The target is the sporulation protein SsgA from Actinomycetes.

Target sequence: MESIRTAERELPVRLVLSFAASVSVPMRLHYAAHDPYAVRATFSPLGRQGTVEWVFSREVLAEGMTAHAGHGDIRVWPGVGAARDVLYIALSSPAGSALIEASLQDVRLFLDESQSVVPLGGESRQFDLDTEVAHLLAGG

Starting nanobody, numbered sequentially along the chain: QLQLVESGGGLVQAGGSLRLSCTASGSWLSMGWFRQGPGKEREFVAYIRSYGDSTYYADSVKGRFTISRDNAKNTLYLQMNSLKSEDTAVYYCAARTFGYSGEAVWGKGTRVTVSS

The two are predicted to dock like this:
Amino acid sequence: MESIRTAERELPVRLVLSFAASVSVPMRLHYAAHDPYAVRATFSPLGRQGTVEWVFSREVLAEGMTAHAGHGDIRVWPGVGAARDVLYIALSSPAGSALIEASLQDVRLFLDESQSVVPLGGESRQFDLDTEVAHLLAGG
Amino acid sequence: QLQLVESGGGLVQAGGSLRLSCTASGSWLSMGWFRQGPGKEREFVAYIRSYGDSTYYADSVKGRFTISRDNAKNTLYLQMNSLKSEDTAVYYCAARTFGYSGEAVWGKGTRVTVSS
Repeated sequence: MESIRTAERELPVRLVLSFAASVSVPMRLHYAAHDPYAVRATFSPLGRQGTVEWVFSREVLAEGMTAHAGHGDIRVWPGVGAARDVLYIALSSPAGSALIEASLQDVRLFLDESQSVVPLGGESRQFDLDTEVAHLLAGG
Repeated sequence: QLQLVESGGGLVQAGGSLRLSCTASGSWLSMGWFRQGPGKEREFVAYIRSYGDSTYYADSVKGRFTISRDNAKNTLYLQMNSLKSEDTAVYYCAARTFGYSGEAVWGKGTRVTVSS
């Protein structure tokens, strides 16, 4: 008998538009036991109808808390000096690139909550092949 | 953005072997092989995760097919042995990836024909 458990946290982030300009955008982080390697980040600059979703590796997000880490189109690293409370997230897509500044502490709290759902390193115990196959087929 | 390119399909006699390859242009969370036979729906064949070495197979291919990877070449393989006529299909590589939307990415497919 499986139980579906999740962790969620919504936080404001800064979307860097240029060297001198940024805008505050809500970001919602979501983690679910049935998809244990992934963190879903939803950005809502125009509310529900304007949401954009990105899927991060939870491990890369965690590694990025203390060092420069990356996976494909996503790079994560902590700030230094005056920016030591900031986590940088760089996203690349065919439409362009984005730089996001998030509170390092807020992301840490989310990662801690996600580990109460499924510990880092324990993800393979949550695997559900039928769910993974269905997800791939729906995208095809 | 992730792109997948399959190769290695062809015509082979029943009982023979083929090795399919899928080269990925970037990182992936999990990757698998699917196939679609004539007049049939696409079906699962084999699956492997990027993290850890867990592999999974459809019952119809267990013991005959082996999925493996070469991380240096970012390439996934499907070794198909003891081929049967019912293995005739277009074989597709598909991957879950990280990034925008996180939807599955599919290759164009490679055709395998098993003759009696």

All structures and binding effects here are computed estimates that no experiment has tested.

Step 1 makes S30->R and A95->G in the starting nanobody, and the pair is predicted to diminish binding. The original serine only grazes target E132, as the alanine does target L136. The variant has no reliable modeled placement, so contacts cannot explain the decline. The starting design remains the template, meaning the best design so far.

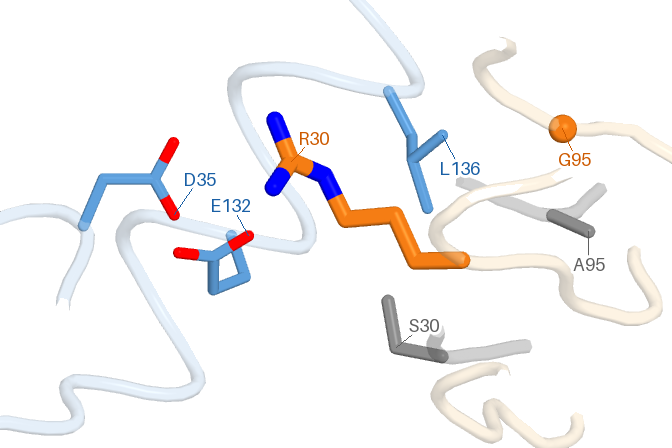
S30->R and A95->G are shown near target D35, E132 and L136, with old side chains gray, new ones orange and target residues blue. Throughout, dashed lines are the polar contacts of just the one model drawn; the text follows the consensus of the predictions, so the two can differ.

Step 2 combines F98->A with Y100->S, giving a nanobody more likely to bind, by the model. Binder F98 rested against target F56 and I74, and Y100 against target V52 and W54. Their small replacements only skim the target's E53 to V55 strand, but binder L29 now meets target F56. Removing bulk may let the loops settle differently. Both substitutions enter the template.

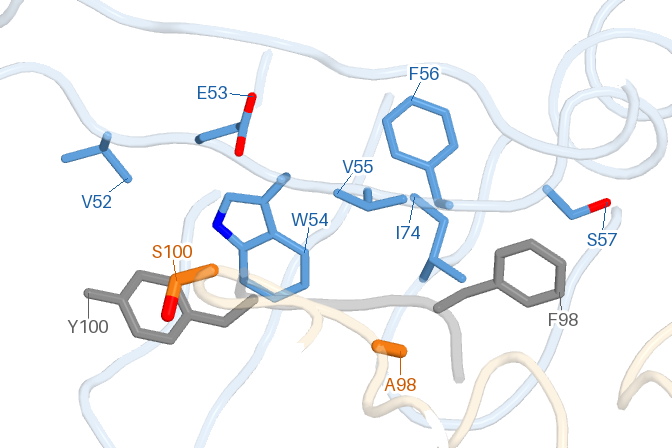
F98->A and Y100->S with target residues V52 through S57 and I74.

In step 3, Y51->V and T97->A are predicted to boost binding. The tyrosine lay against target E59, V60 and E63 and hydrogen-bonded to E63, whereas valine keeps only the E59 contact. Binder position 97 has no consistent partner before or after. The contacts offer no clear reason for the gain. Both substitutions carry forward.

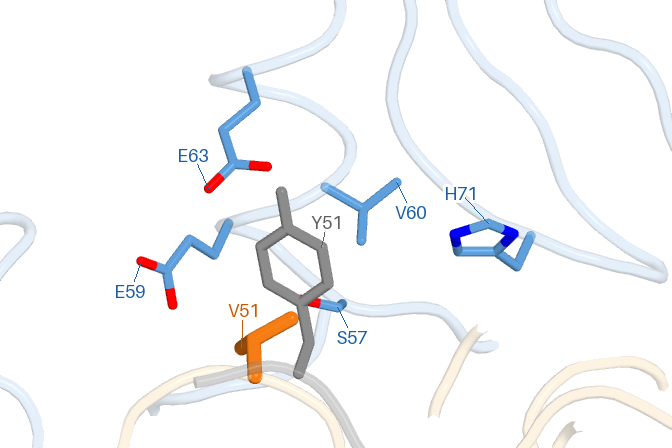
Y51->V beside target E59, V60 and E63.

Step 4 tries R96->K with G99->W, and the model rates binding less likely. Lysine keeps the arginine's salt bridge to target D35 and adds one to target E132. Tryptophan reaches target W54, D73, S93 and P94, but the glycine's backbone hydrogen bond with target V55 passes to binder A98. Binder S27 and L29 also lose contacts, which suggests the loops are displaced. The template stands.

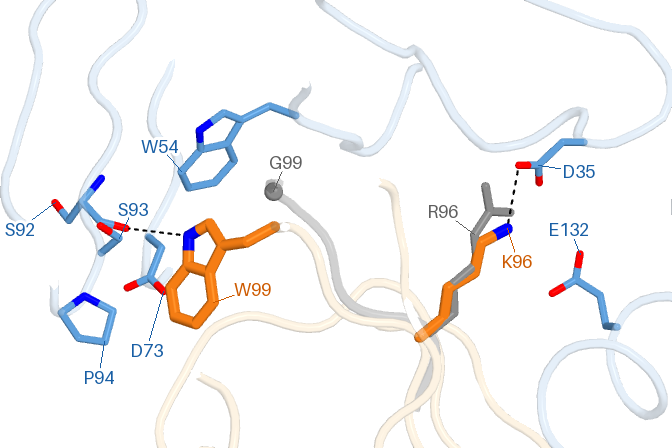
R96->K and G99->W among target D35, W54, D73, S93, P94 and E132.

S30->E and S100->Y, in step 5, are predicted to diminish binding. In this template, binder S30 hydrogen-bonds to target E132. Glutamate trades that bond for two neighboring negative charges, the likeliest cost, since the restored tyrosine brushes target E53 and W54 as lightly as serine did. Neither is kept.

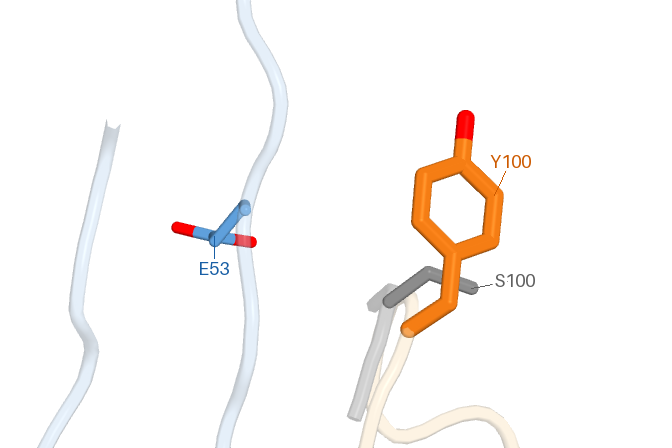
S100->Y next to target E53.

Step 6 pairs Y56->F with R96->T, and the design is less likely to bind, by the model. Phenylalanine retains the contact with target L129 and adds F127. Threonine hydrogen-bonds to target E132 and touches H135, but gives up the salt bridge to target D35. That lost charge pair may outweigh the additions, and the template is unchanged.

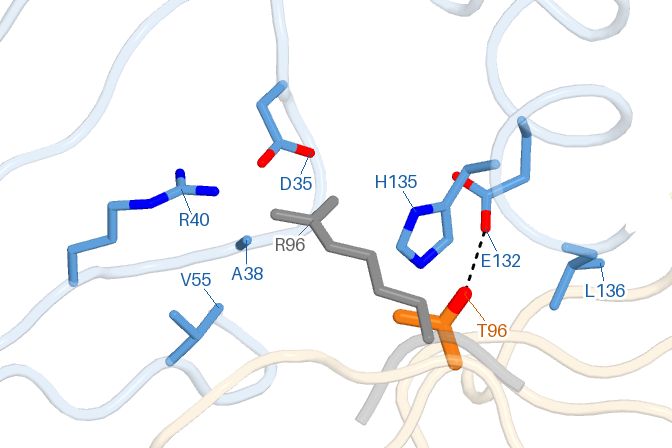
R96->T with target D35, R40, E132 and H135.

With R49->Y and Y56->Q, step 7 is predicted to diminish binding sharply. Binder R49 leaned on target Y37 and binder Y56 on target L129, and the variant cannot be placed with confidence. Polar glutamine may be a poor cover for a leucine, but the two effects cannot be separated. Both substitutions are dropped.

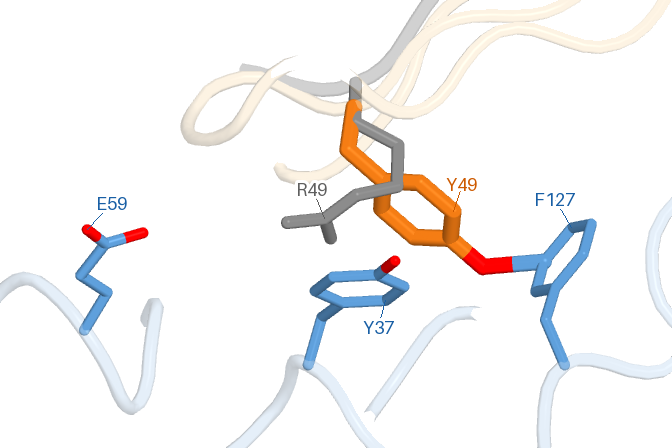
R49->Y near target Y37, E59 and F127.

Step 8 introduces G26->Y and G102->I, making binding less likely in the model. The glycines hardly reached target D73 and V55, respectively. Now tyrosine sits against target P94 and isoleucine against V55. The added contact does not explain the decline, though the loops may need glycine's backbone freedom. The template keeps both glycines.

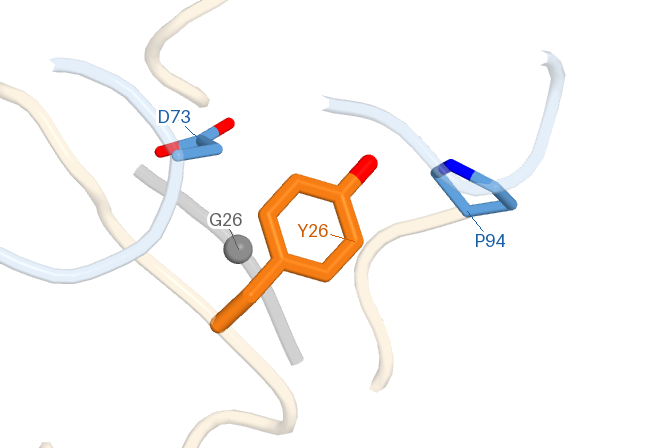
G26->Y alongside target D73 and P94.

For step 9, R49->Y comes with G99->V, and the prediction is diminished binding. Tyrosine holds the contact with target Y37 and extends to F127. Valine touches target W54 but loses the backbone hydrogen bond to target V55, while binder S27 loses its bond to the backbone of target D73. As with tryptophan, a side chain at position 99 seems to disturb backbone pairing. The variant is discarded.

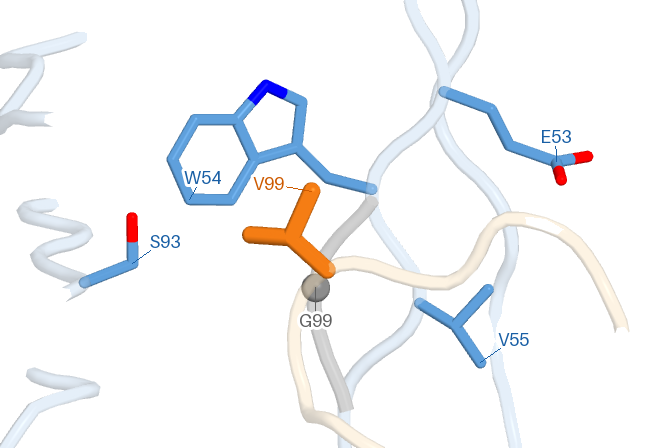
G99->V with target E53, W54, V55 and S93.

Step 10 joins S30->E and R49->Y in a design far less likely to bind, by the model. No dependable complex emerges to show what becomes of the old contacts with target E132 and Y37. Repulsion from E132, as suspected in step 5, could contribute. The template stays.

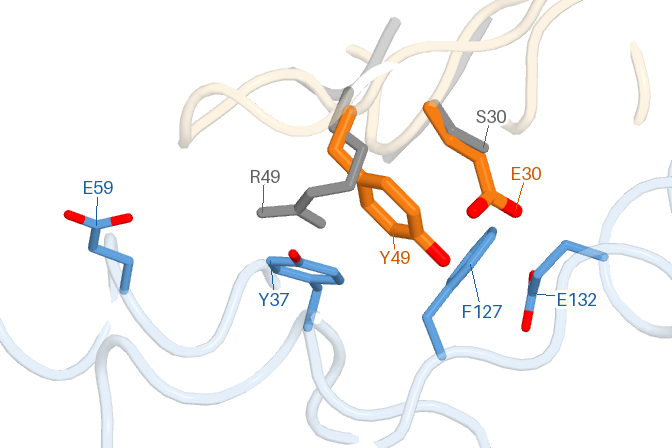
R49->Y and S30->E near target Y37, E59, F127 and E132.

In step 11, R49->G and G99->I are predicted to diminish binding greatly. The arginine's contact with target Y37 and the glycine's backbone bond to target V55 are both at stake, but the new arrangement is too uncertain to read. The result fits a lack of room at binder position 99 without proving it. Neither substitution is adopted.

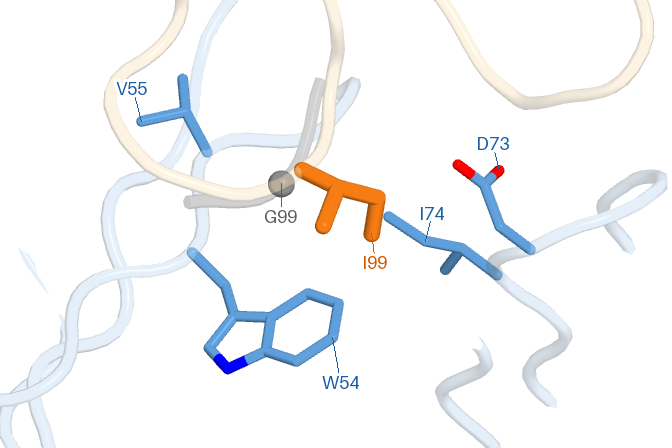
G99->I beside target W54, V55, D73 and I74.

Step 12 brings G26->E and V51->D, and the model finds binding much less likely. Binder G26 lay at the edge of target D73, and binder V51 against target E59. Each substitution thus puts an acid near an acid. Repulsion is a reasonable inference, although there is no trustworthy structure of the variant to check. The template is retained.

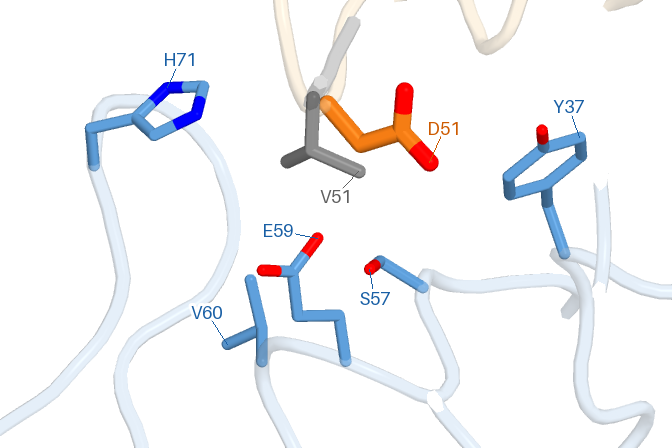
V51->D with target Y37, S57, E59, V60 and H71.

R49->T and S100->N make up step 13, which is predicted to boost binding. Threonine contacts target Y37 and F127, where arginine met only Y37. Tyrosine reached both as well, so that contact alone is no guarantee. Asparagine turns the serine's faint touch into a hydrogen bond with the backbone of target E53 and packing against W54, plausibly securing the loop along the strand. Meanwhile, binder L29 shifts from target F56 to A38, and binder S27 loses its bond to the target D73 backbone. This becomes the template.

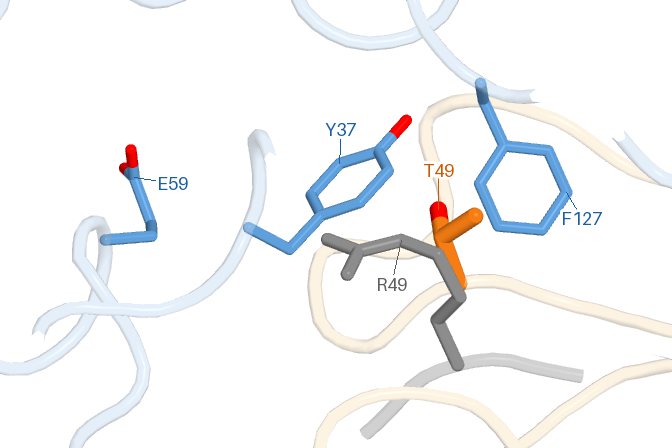
R49->T near target Y37, E59 and F127.

Step 14 tests S30->R with A104->L, leaving the nanobody less likely to bind, by the model. Serine only grazes target E132 in this template, whereas arginine forms salt bridges with target D35 and E132 and touches Y37. Leucine adds target G139 to the alanine's L136 contact. However, binder R96 loses its bridge to D35, so the new arginine may be competing for an acid that already has a partner. Both substitutions are set aside.

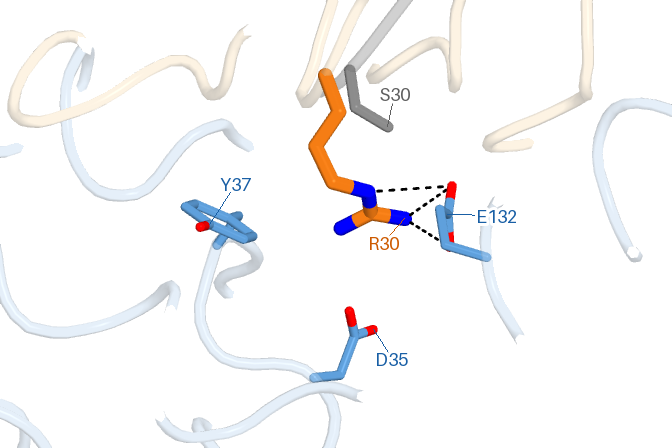
S30->R among target D35, Y37 and E132.

In step 15, S50->W and E103->W are predicted to boost binding. Binder S50 scarcely reached target Y37 and S57, and binder E103 had no steady partner. Now W50 lies on target H71 and W103 on target H135. Broad aromatic faces suit histidine rings, which may explain the gain, though neither substitution is tested alone. The pair is kept despite lost contacts between binder S27, L29 and R96 and target I74, V55 and E132, respectively.

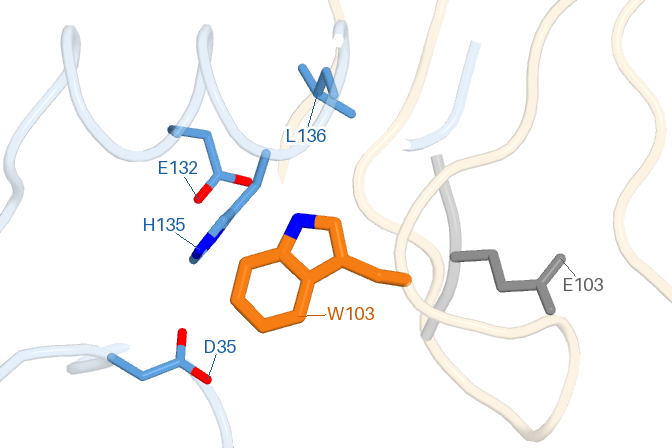
E103->W with target D35, E132, H135 and L136.

The best design overall carries R49->T, S50->W, Y51->V, T97->A, F98->A, Y100->N and E103->W. By the model, it is far more likely to bind than the starting nanobody, and its interface is predicted with confidence.

Its sequence: QLQLVESGGGLVQAGGSLRLSCTASGSWLSMGWFRQGPGKEREFVAYITWVGDSTYYADSVKGRFTISRDNAKNTLYLQMNSLKSEDTAVYYCAARAAGNSGWAVWGKGTRVTVSS

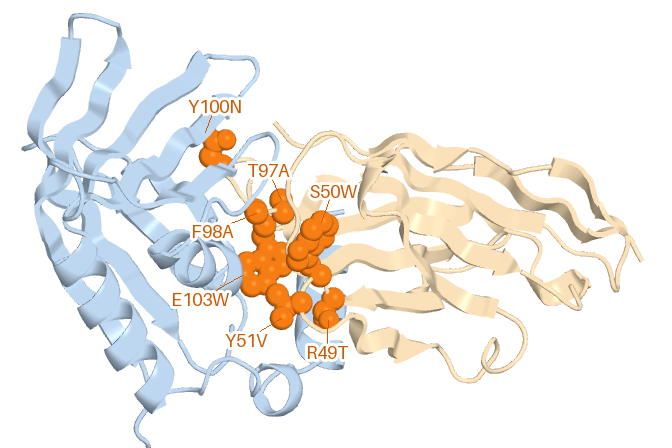
The final complex, with the target pale blue, the binder pale orange and side chains that differ from the start as orange spheres.

The predictions favor a binder that covers the target's hydrophobic F127, L129, V133, L136 and L137 with aromatic and nonpolar side chains, here F34, F44, Y47, Y56, A104 and W106. Beside that patch, they favor binder R96 paired with target D35, and a small hydrogen-bonding serine at 30 facing target E132. Along the target's E53 to V55 strand, the preferred binder loop is lean, with alanine at 98, glycine at 99 for backbone pairing and asparagine at 100. Compact threonine and valine at binder 49 and 51 suit target Y37, while tryptophans at 50 and 103 suit target H71 and H135.

Since the substitutions all come in pairs, these preferences are inferences. With that caution, the predictions argue against acids at binder 26, 30 or 51, an arginine at 30 competing for target D35, and larger residues in place of the loop glycines, especially G99.